Scientist: The target is the bacterial biotin carboxyl carrier protein of acetyl-CoA carboxylase: MVVAQTPGGMLVPVAPTAPGAAAPPKTHLVDIKSPMVGTFYSAPEPGADPYVKAGSRVAAGQVVCIIEAMKIMNEIEAEVAGLVREVCVENAQPVEFGQPLFRVDPHA

The starting minibinder is: SSELEREYTEFFQRLDAIYEEAEKIVPEEELKEFRKEIKEEFNRLARIMMELLRIGGEDEERRKKLLEENKKLRAEILEKAEELLEEYRRRRQ

Folding the sequences together gives this model.
């Protein structure tokens, strides 16, 4: 016996909703890049909360991470204000000169 | 540029090598004072590097001045590191 499917589960057709969450255009995101080779730390000391995370608002001049080289802790300041969209490096990972550390949306 | 990136990488490689040798013979308290002494130079170097990355080639006069200051700071930091190491090598003759 073949079980017939009924059309009773059909809903009123709706127009597709326009996608509301496209990635920001490239011209809107600004990278904060590492000015040096070293080890990235997201927080001022072990166990502390990170300086920033995705969703944080930053001001120009605000410390956002530390890059340690030769046991010298270099506080890295944001040179652009805006909303942090991405933290590109995990805590305690090595970074190279020019490596993106954060992506910031200055128009958000 | 790629030239700035190479020079900067070589600077850190050289400085790290000097510092690793210093760690073997320089007392920790003197290493701590050395790190304190050069911390301001490191902070200034980092700010210059960030500005260079930001402007790229858009302001040639400013870029040239920043490159010269970057080179001077790198040389000063290396000189201080080398002097520290040499001082303690003499003490261990």
């Amino acid at each position: 016996m073949v079980v017939a499917q009924t059309p009773g589960g059909m809903l009123v057709p709706v127009a597709p909703t326009a996608p509301g969450a496209a990635a920001p255009p490239k011209t809107h995101l600004v990278d904060i890049k590492s000015p040096m080779v070293g080890t990235f730390y997201s927080a001022p000391e072990p166990g502390a909360d990170p300086y920033v995370k995705a969703g944080s608002r930053v001001a120009a001049g605000q410390v956002v991470c530390i890059i340690e080289a030769m046991k010298i802790m270099n506080e890295i300041e944001a040179e652009v204000a805006g909303l942090v969209r991405e933290v590109c490096v995990e805590n305690a990972q090595p970074v190279e000169f020019g490596q993106p550390l954060f992506r910031v949306d200055p128009h958000a | 540029s790629s030239e700035l990136e190479r020079e900067y990488t070589e600077f850190f490689q050289r400085l790290d090598a000097i510092y690793e040798e210093a760690e073997k013979i320089v007392p920790e308290e003197e290493l701590k004072e050395f790190r304190k002494e050069i911390k301001e130079e490191f902070n200034r170097l980092a700010r210059i590097m960030m500005e260079l990355l930001r402007i790229g080639g858009e302001d040639e006069e400013r870029r040239k001045k920043l490159l010269e200051e970057n080179k001077k700071l790198r040389a000063e930091i290396l000189e201080k590191a080398e002097e520290l190491l040499e001082e303690y090598r003499r003490r261990r003759q």

Colleague: Every structure and binding outcome we discuss is computed rather than measured.

Scientist: The first trial changes binder arginine 35 to isoleucine and methionine 49 to glutamate, both in helix 2. Arg35 lies against target Lys71 and Ile72, and Met49 against target Pro35 and Phe97. Does the binder bind better?

Colleague: No, it's predicted to bind worse, so the starting design remains our template. No reliable pose emerges. A charge may be unwelcome beside those nonpolar rings, but either mutation could be responsible.

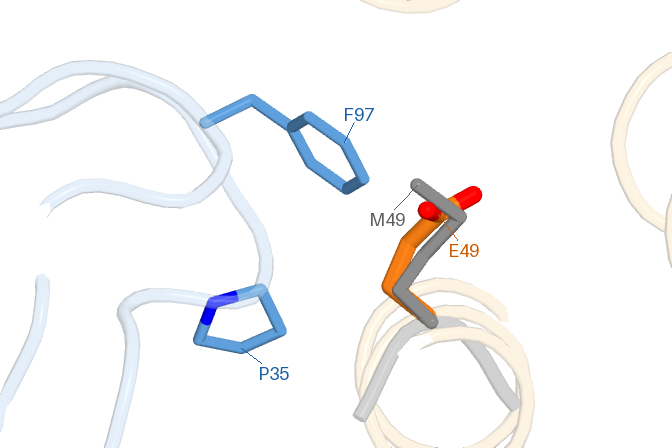
Methionine 49 to glutamate near Pro35 and Phe97, with the old side chain gray, the new one orange and target residues blue. Here and below, any dashes link polar atoms that lie close in one sampled model; a bond that most other predictions lack is treated as absent in the text.

Scientist: Take tyrosine 8 to methionine in helix 1, with leucine 53 to phenylalanine in helix 2. Tyr8 touches target Pro35, Met36 and Phe97 and hydrogen-bonds to Pro35's backbone, while Leu53 meets target Phe97 and Gly98. Is binding lost?

Colleague: No, the predicted gain is large, and this becomes the template. Met8 keeps only target Phe97, while Phe53 spans target Lys33, Ser34 and Phe97. The broader ring may cover that surface better, though the mutations share the credit.

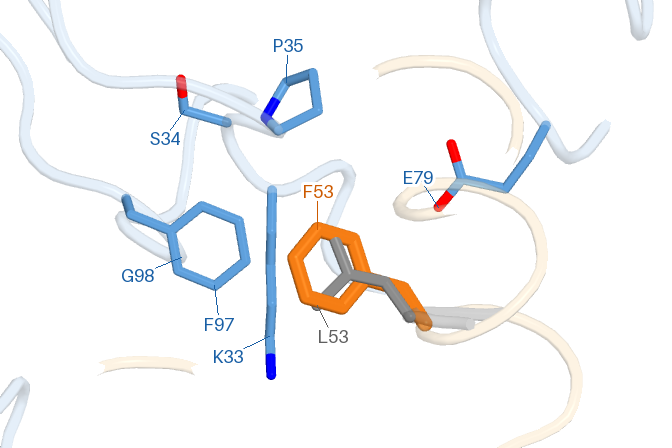
Leucine 53 to phenylalanine near target Lys33, Ser34 and Phe97, with the old binder laid onto the new pose.

Scientist: In helix 2, Arg47 forms a salt bridge with target Glu77, and Phe53 has those new contacts. Does changing arginine 47 to lysine and phenylalanine 53 to serine strengthen binding?

Colleague: No, modelled binding gets much weaker. Lys47 finds no lasting partner, and Ser53 only grazes target Glu79. Losing either the salt bridge or the ring could be costly.

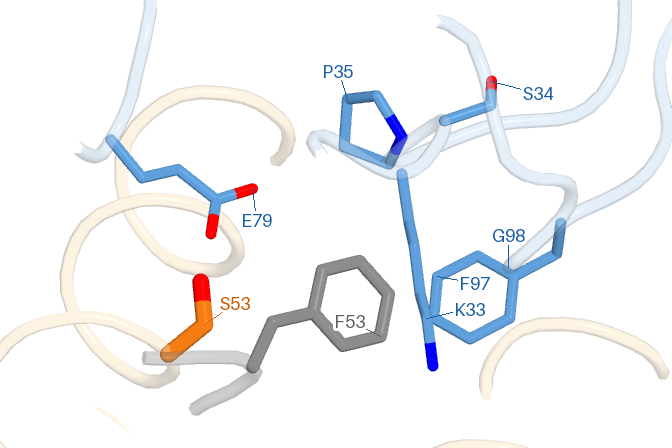
Phenylalanine 53 to serine near target Lys33, Glu79 and Phe97.

Scientist: If phenylalanine 53 to tyrosine were the only difference from the template, altering the ring against target Lys33, Ser34 and Phe97, would binding remain the same?

Colleague: No, it's expected to decrease. Tyr53 keeps target Lys33 and hydrogen-bonds to the backbone of Gly98, but leaves Ser34 and Phe97. Accommodating the hydroxyl may draw the ring out of its favored position.

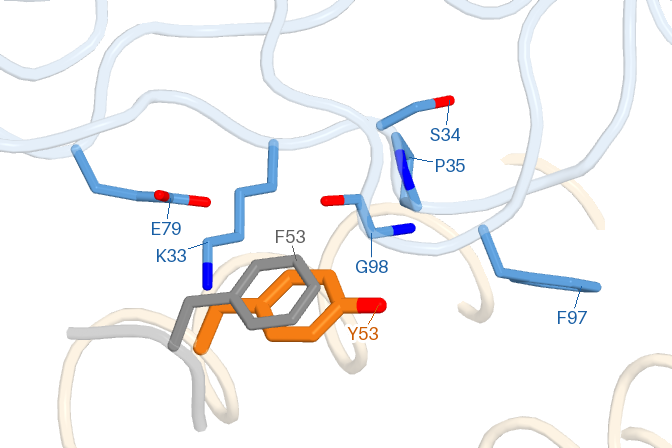
Phenylalanine 53 to tyrosine near target Lys33, Phe97 and Gly98.

Scientist: In helix 1, Glu5 rests on target Phe97, and Gln13 has no stable contact. Does changing glutamate 5 to histidine and glutamine 13 to alanine compromise recognition?

Colleague: No, predicted recognition is essentially unaffected, and the template stays. His5 still meets target Phe97 and adds a hydrogen bond to its backbone, while Ala13 stays uninvolved. The new bond may merely replace one with water.

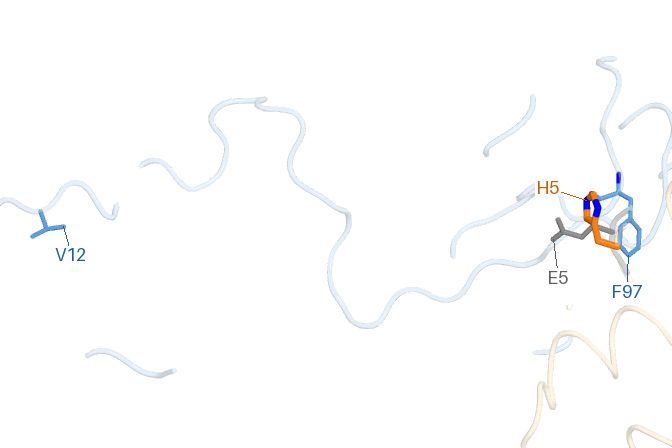
Glutamate 5 to histidine near target Val12 and Phe97.

Scientist: Does the binder do better with glutamine 13 to glutamate, off the interface, and phenylalanine 53 to arginine, replacing the ring on target Lys33, Ser34 and Phe97?

Colleague: No, the prediction is worse. Glu13 makes no steady contact. Arg53 hydrogen-bonds to the backbones of target Lys33 and Ser34 but gives up Phe97, which suggests that polar bonds don't make up for aromatic packing here.

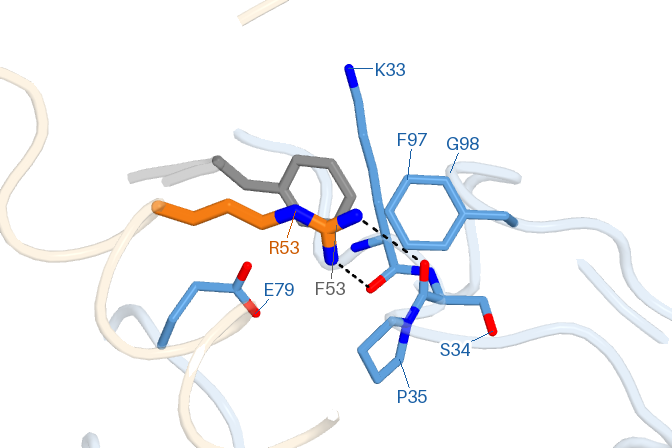
Phenylalanine 53 to arginine near target Lys33, Ser34 and Phe97.

Scientist: Is binding lost with phenylalanine 53 to serine alone, at that same target patch?

Colleague: Yes, computed binding declines sharply. Ser53 hydrogen-bonds to target Glu79 but seems too small to cover the patch. This mutation is therefore enough for a large loss even with binder Arg47 intact.

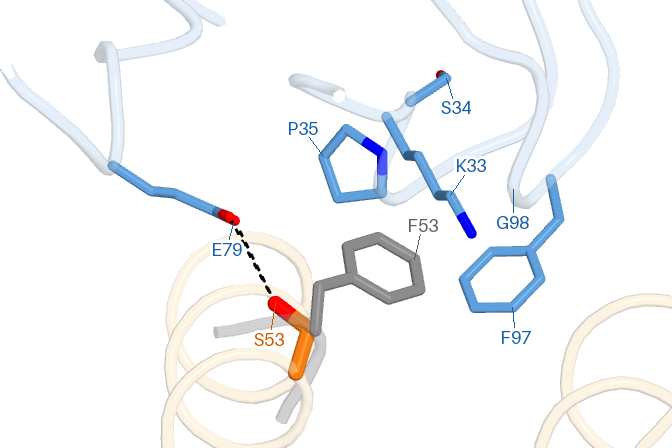
Phenylalanine 53 to serine near target Ser34, Glu79 and Phe97.

Scientist: Asp16 in helix 1 just brushes target Met70. Does aspartate 16 to isoleucine strengthen binding?

Colleague: Yes, it strengthens predicted binding and joins the template. Ile16 lightly touches target Val37 and Met70. Elsewhere, binder Phe42 gains target Ala69, and binder Lys39 loses its hydrogen bond to target Met73. With such light contacts at 16, the benefit may come from removing a charge beside nonpolar side chains.

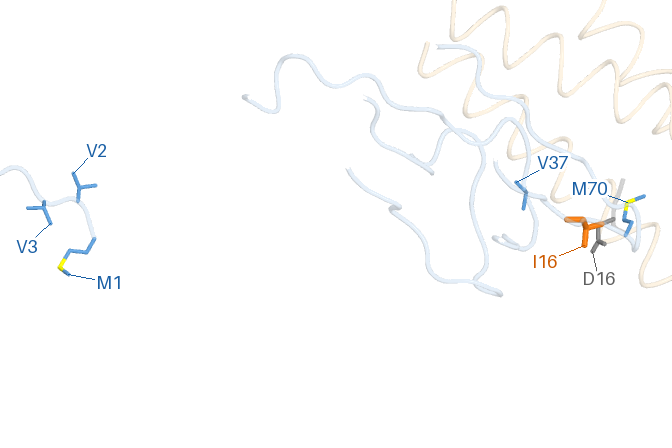
Aspartate 16 to isoleucine near target Val37 and Met70.

Scientist: Glu58 sits in a binder loop with no regular target partner. With only glutamate 58 to glycine, would binding remain the same?

Colleague: Yes, it's expected to stay about the same, so the template keeps Glu58. Glycine makes no lasting contact either, probably because this position is too far from the target.

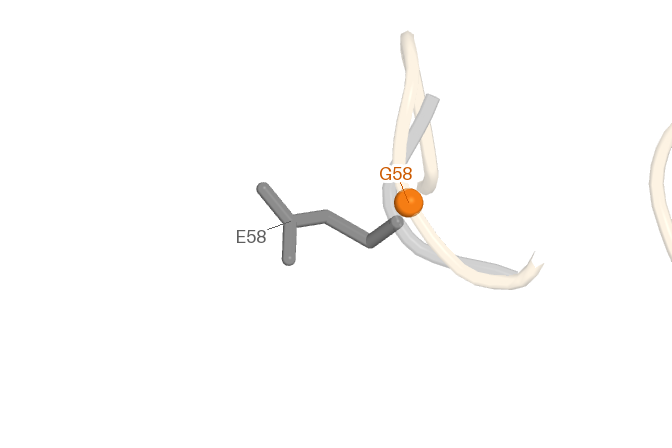
Glutamate 58 to glycine, with no target residue close enough to draw.

Scientist: In helix 1, Glu5 leans on target Phe97 and Thr9 skims it. Does changing glutamate 5 to serine and threonine 9 to aspartate compromise recognition?

Colleague: Yes, severely, in the prediction. Ser5 still contacts target Phe97, and Asp9 grazes target Val37 and Phe97. A carboxylate there may shed water without gaining a partner, though this trial doesn't separate the mutations.

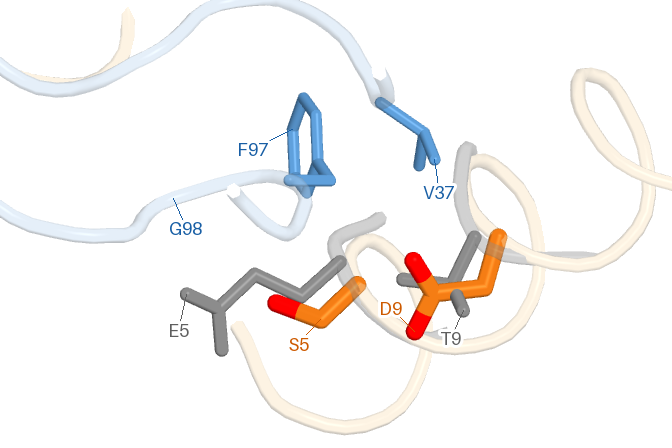
Glutamate 5 to serine and threonine 9 to aspartate near target Val37 and Phe97.

Scientist: In helix 2, Phe42 contacts target Met36, Ala69, Ile72 and Asn74, while Met49 contacts target Pro35 and Phe97. Is binding better with phenylalanine 42 to methionine and methionine 49 to isoleucine?

Colleague: Yes, it's predicted to be better, and both enter the template. Ile49 keeps the same partners, while Met42 only brushes target Met36, Met70 and Asn74. The contacts don't explain the gain, and neither mutation can be credited alone.

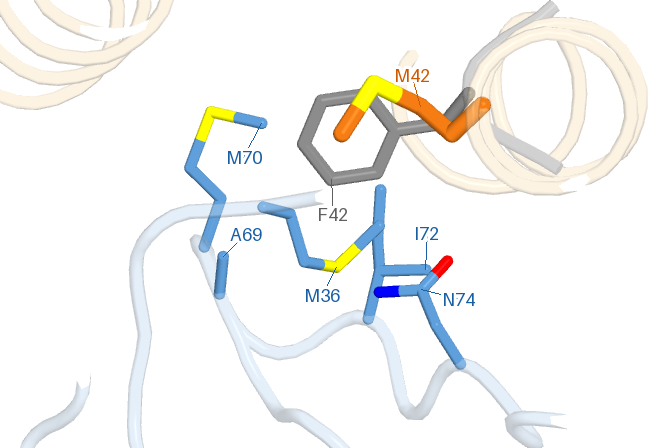
Phenylalanine 42 to methionine near target Met36, Met70 and Asn74.

Scientist: Leu15 in helix 1 meets target Met70, and Arg54 in helix 2 lies along target Glu79. Is binding lost with leucine 15 to phenylalanine and arginine 54 to glutamate?

Colleague: Yes, modelled binding declines, although both positions keep their partners. Repulsion between binder Glu54 and target Glu79 is a plausible cause, but the bulkier Phe15 could also contribute.

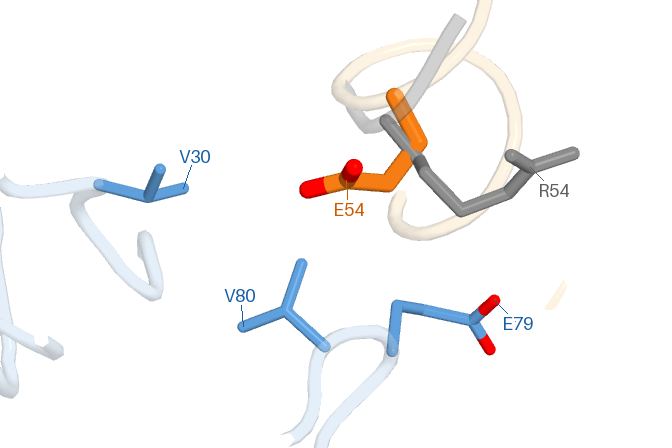
Arginine 54 to glutamate near target Val30, Glu79 and Val80.

Scientist: In helix 2, Arg35 touches target Ile72 and the similarly charged Lys71, and binder Lys39 also touches Ile72. Does changing arginine 35 to aspartate and lysine 39 to methionine strengthen binding?

Colleague: No, predicted binding gets far weaker. Asp35 hardly reaches target Lys71 and Ile72, and Met39 only skims Ile72. The looser packing may outweigh any benefit from placing an opposite charge near Lys71.

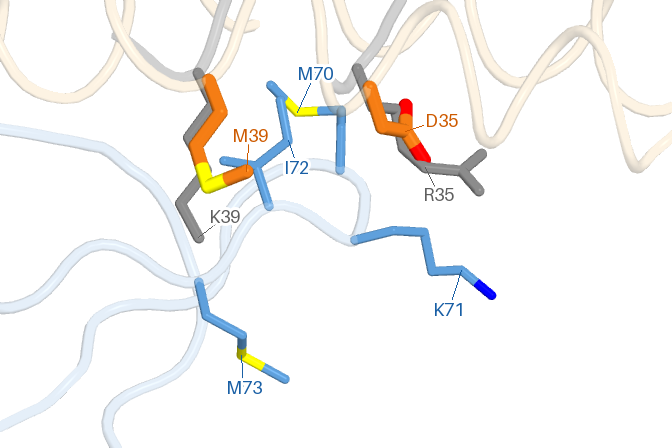
Arginine 35 to aspartate and lysine 39 to methionine near target Lys71 and Ile72.

Scientist: Ala22 in helix 1 has no persistent target contact. If alanine 22 to serine were the only mutation, would binding remain the same?

Colleague: Yes, computed binding is about the same, and the template stands. Ser22 doesn't engage the target either, so its hydroxyl presumably matters little to the interface.

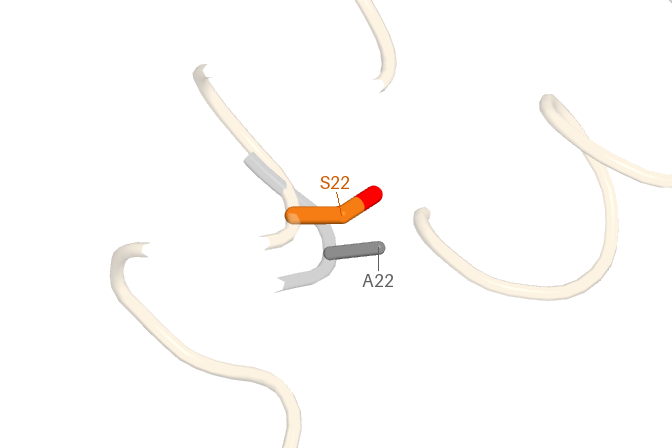
Alanine 22 to serine, with no target residue near enough to show.

Scientist: Does glutamate 5 to tyrosine, where the binder rests on target Phe97, compromise recognition?

Colleague: No, predicted recognition hardly changes, and Glu5 stays. Tyr5 reaches target Gly98 as well as Phe97, but this position may be too exposed for the extra contact to count.

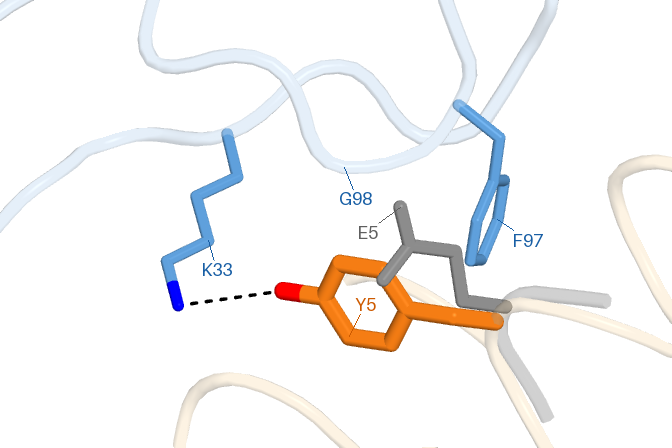
Glutamate 5 to tyrosine near target Lys33, Phe97 and Gly98.

Scientist: Met8 in helix 1 also sits against target Phe97. Does the binder bind better with methionine 8 to phenylalanine?

Colleague: No, it's expected to bind worse. Phe8 still meets target Phe97, and binder Lys39 regains its hydrogen bond to the backbone of target Met73, so the contacts offer no clear cause. Perhaps flexible methionine fits more easily than a rigid ring.

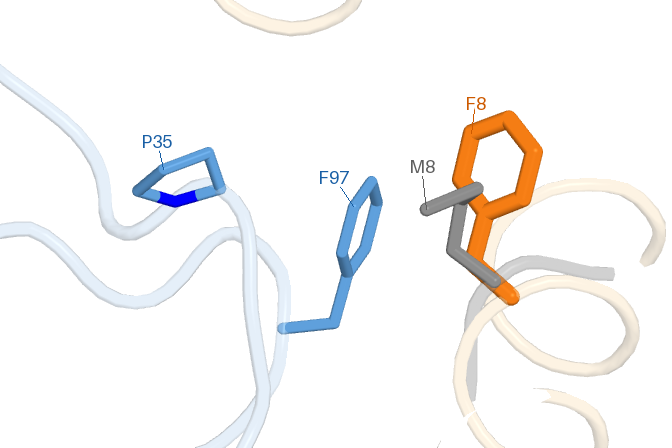
Methionine 8 to phenylalanine near target Pro35 and Phe97.

Scientist: Tyr19 in helix 1 lies on target Met70, and binder Arg35 on target Lys71 and Ile72. Is binding lost with tyrosine 19 to glutamate and arginine 35 to glutamine?

Colleague: No, it's roughly preserved in the prediction, and the template is unchanged. Glu19 retains target Met70, while Gln35 keeps only target Lys71. Relief from charge repulsion might offset the lost packing.

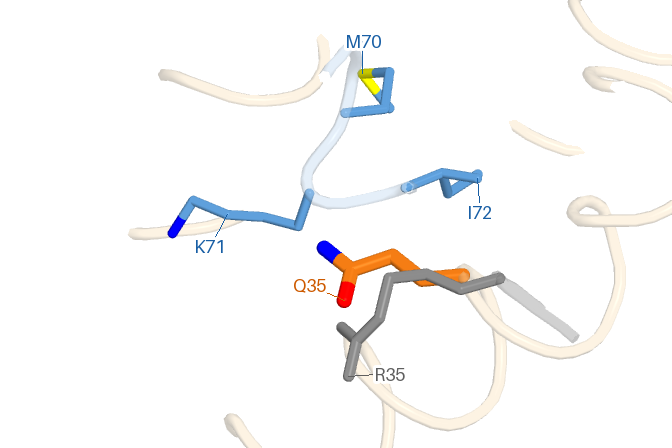
Arginine 35 to glutamine near target Met70, Lys71 and Ile72.

Scientist: Leu4 in helix 1 contacts target Phe97, and Ala46 in helix 2 contacts target Pro35. Does changing leucine 4 to glutamine and alanine 46 to serine strengthen binding?

Colleague: No, modelled binding stays about the same, and neither is kept. Gln4 just brushes target Phe97, while Ser46 still meets target Pro35. The leucine's contact may be dispensable, and serine is close to alanine in size.

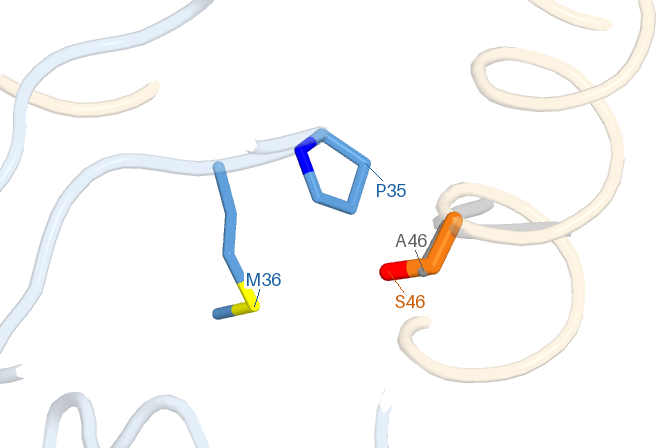
Alanine 46 to serine near target Pro35 and Met36.

Scientist: Phe12 in helix 1 covers target Met36 and Val37, and binder Ala46 touches target Pro35. With phenylalanine 12 to tryptophan and alanine 46 to isoleucine, would binding remain the same?

Colleague: No, it's predicted to increase, making this the template. Trp12 keeps its partners and hydrogen-bonds to the backbone of target Pro35. Ile46 spans target Pro35, Met36 and Asn74, while binder Ile16 settles against target Val37, and binder Met42 against target Met70 and Ile72. Together, the larger side chains probably fill space around target Met36.

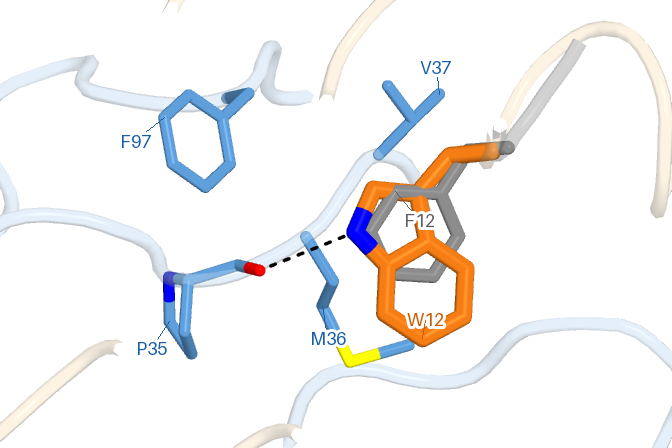
Phenylalanine 12 to tryptophan near target Pro35, Met36 and Val37.

Scientist: Which design is best overall?

Colleague: This last template, which has a confidently modelled interface and is predicted to bind far better than the start. It carries Met8, Trp12, Ile16, Met42, Ile46, Ile49 and Phe53: SSELEREMTEFWQRLIAIYEEAEKIVPEEELKEFRKEIKEEMNRLIRIIMELFRIGGEDEERRKKLLEENKKLRAEILEKAEELLEEYRRRRQ

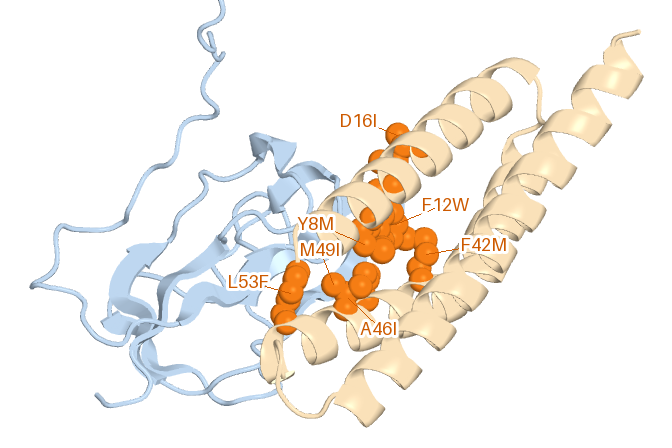
The final complex, with the target pale blue, the binder pale orange and side chains that differ from the start as orange spheres.

Scientist: What does this target want from a binder?

Colleague: The predictions favor a largely nonpolar face across two helices. The clearest preference is phenylalanine at binder position 53, against target Lys33, Ser34 and Phe97. Isoleucine is also favored over aspartate at 16, beside target Val37.

The other gains come from paired mutations, so each is less certain. They put methionine at 8 and isoleucine at 49 against target Phe97, tryptophan at 12 and isoleucine at 46 around target Pro35 and Met36, and methionine at 42 against target Met70 and Ile72. Alongside these, binder Glu23 forms a salt bridge with target Lys71, and binder Arg54 lies against target Glu79.

The predictions disfavor serine, arginine or tyrosine at binder position 53, even when they add hydrogen bonds, and phenylalanine at 8. They also suggest caution with acidic residues at 9, 35, 49 and 54, although each appears only alongside another mutation.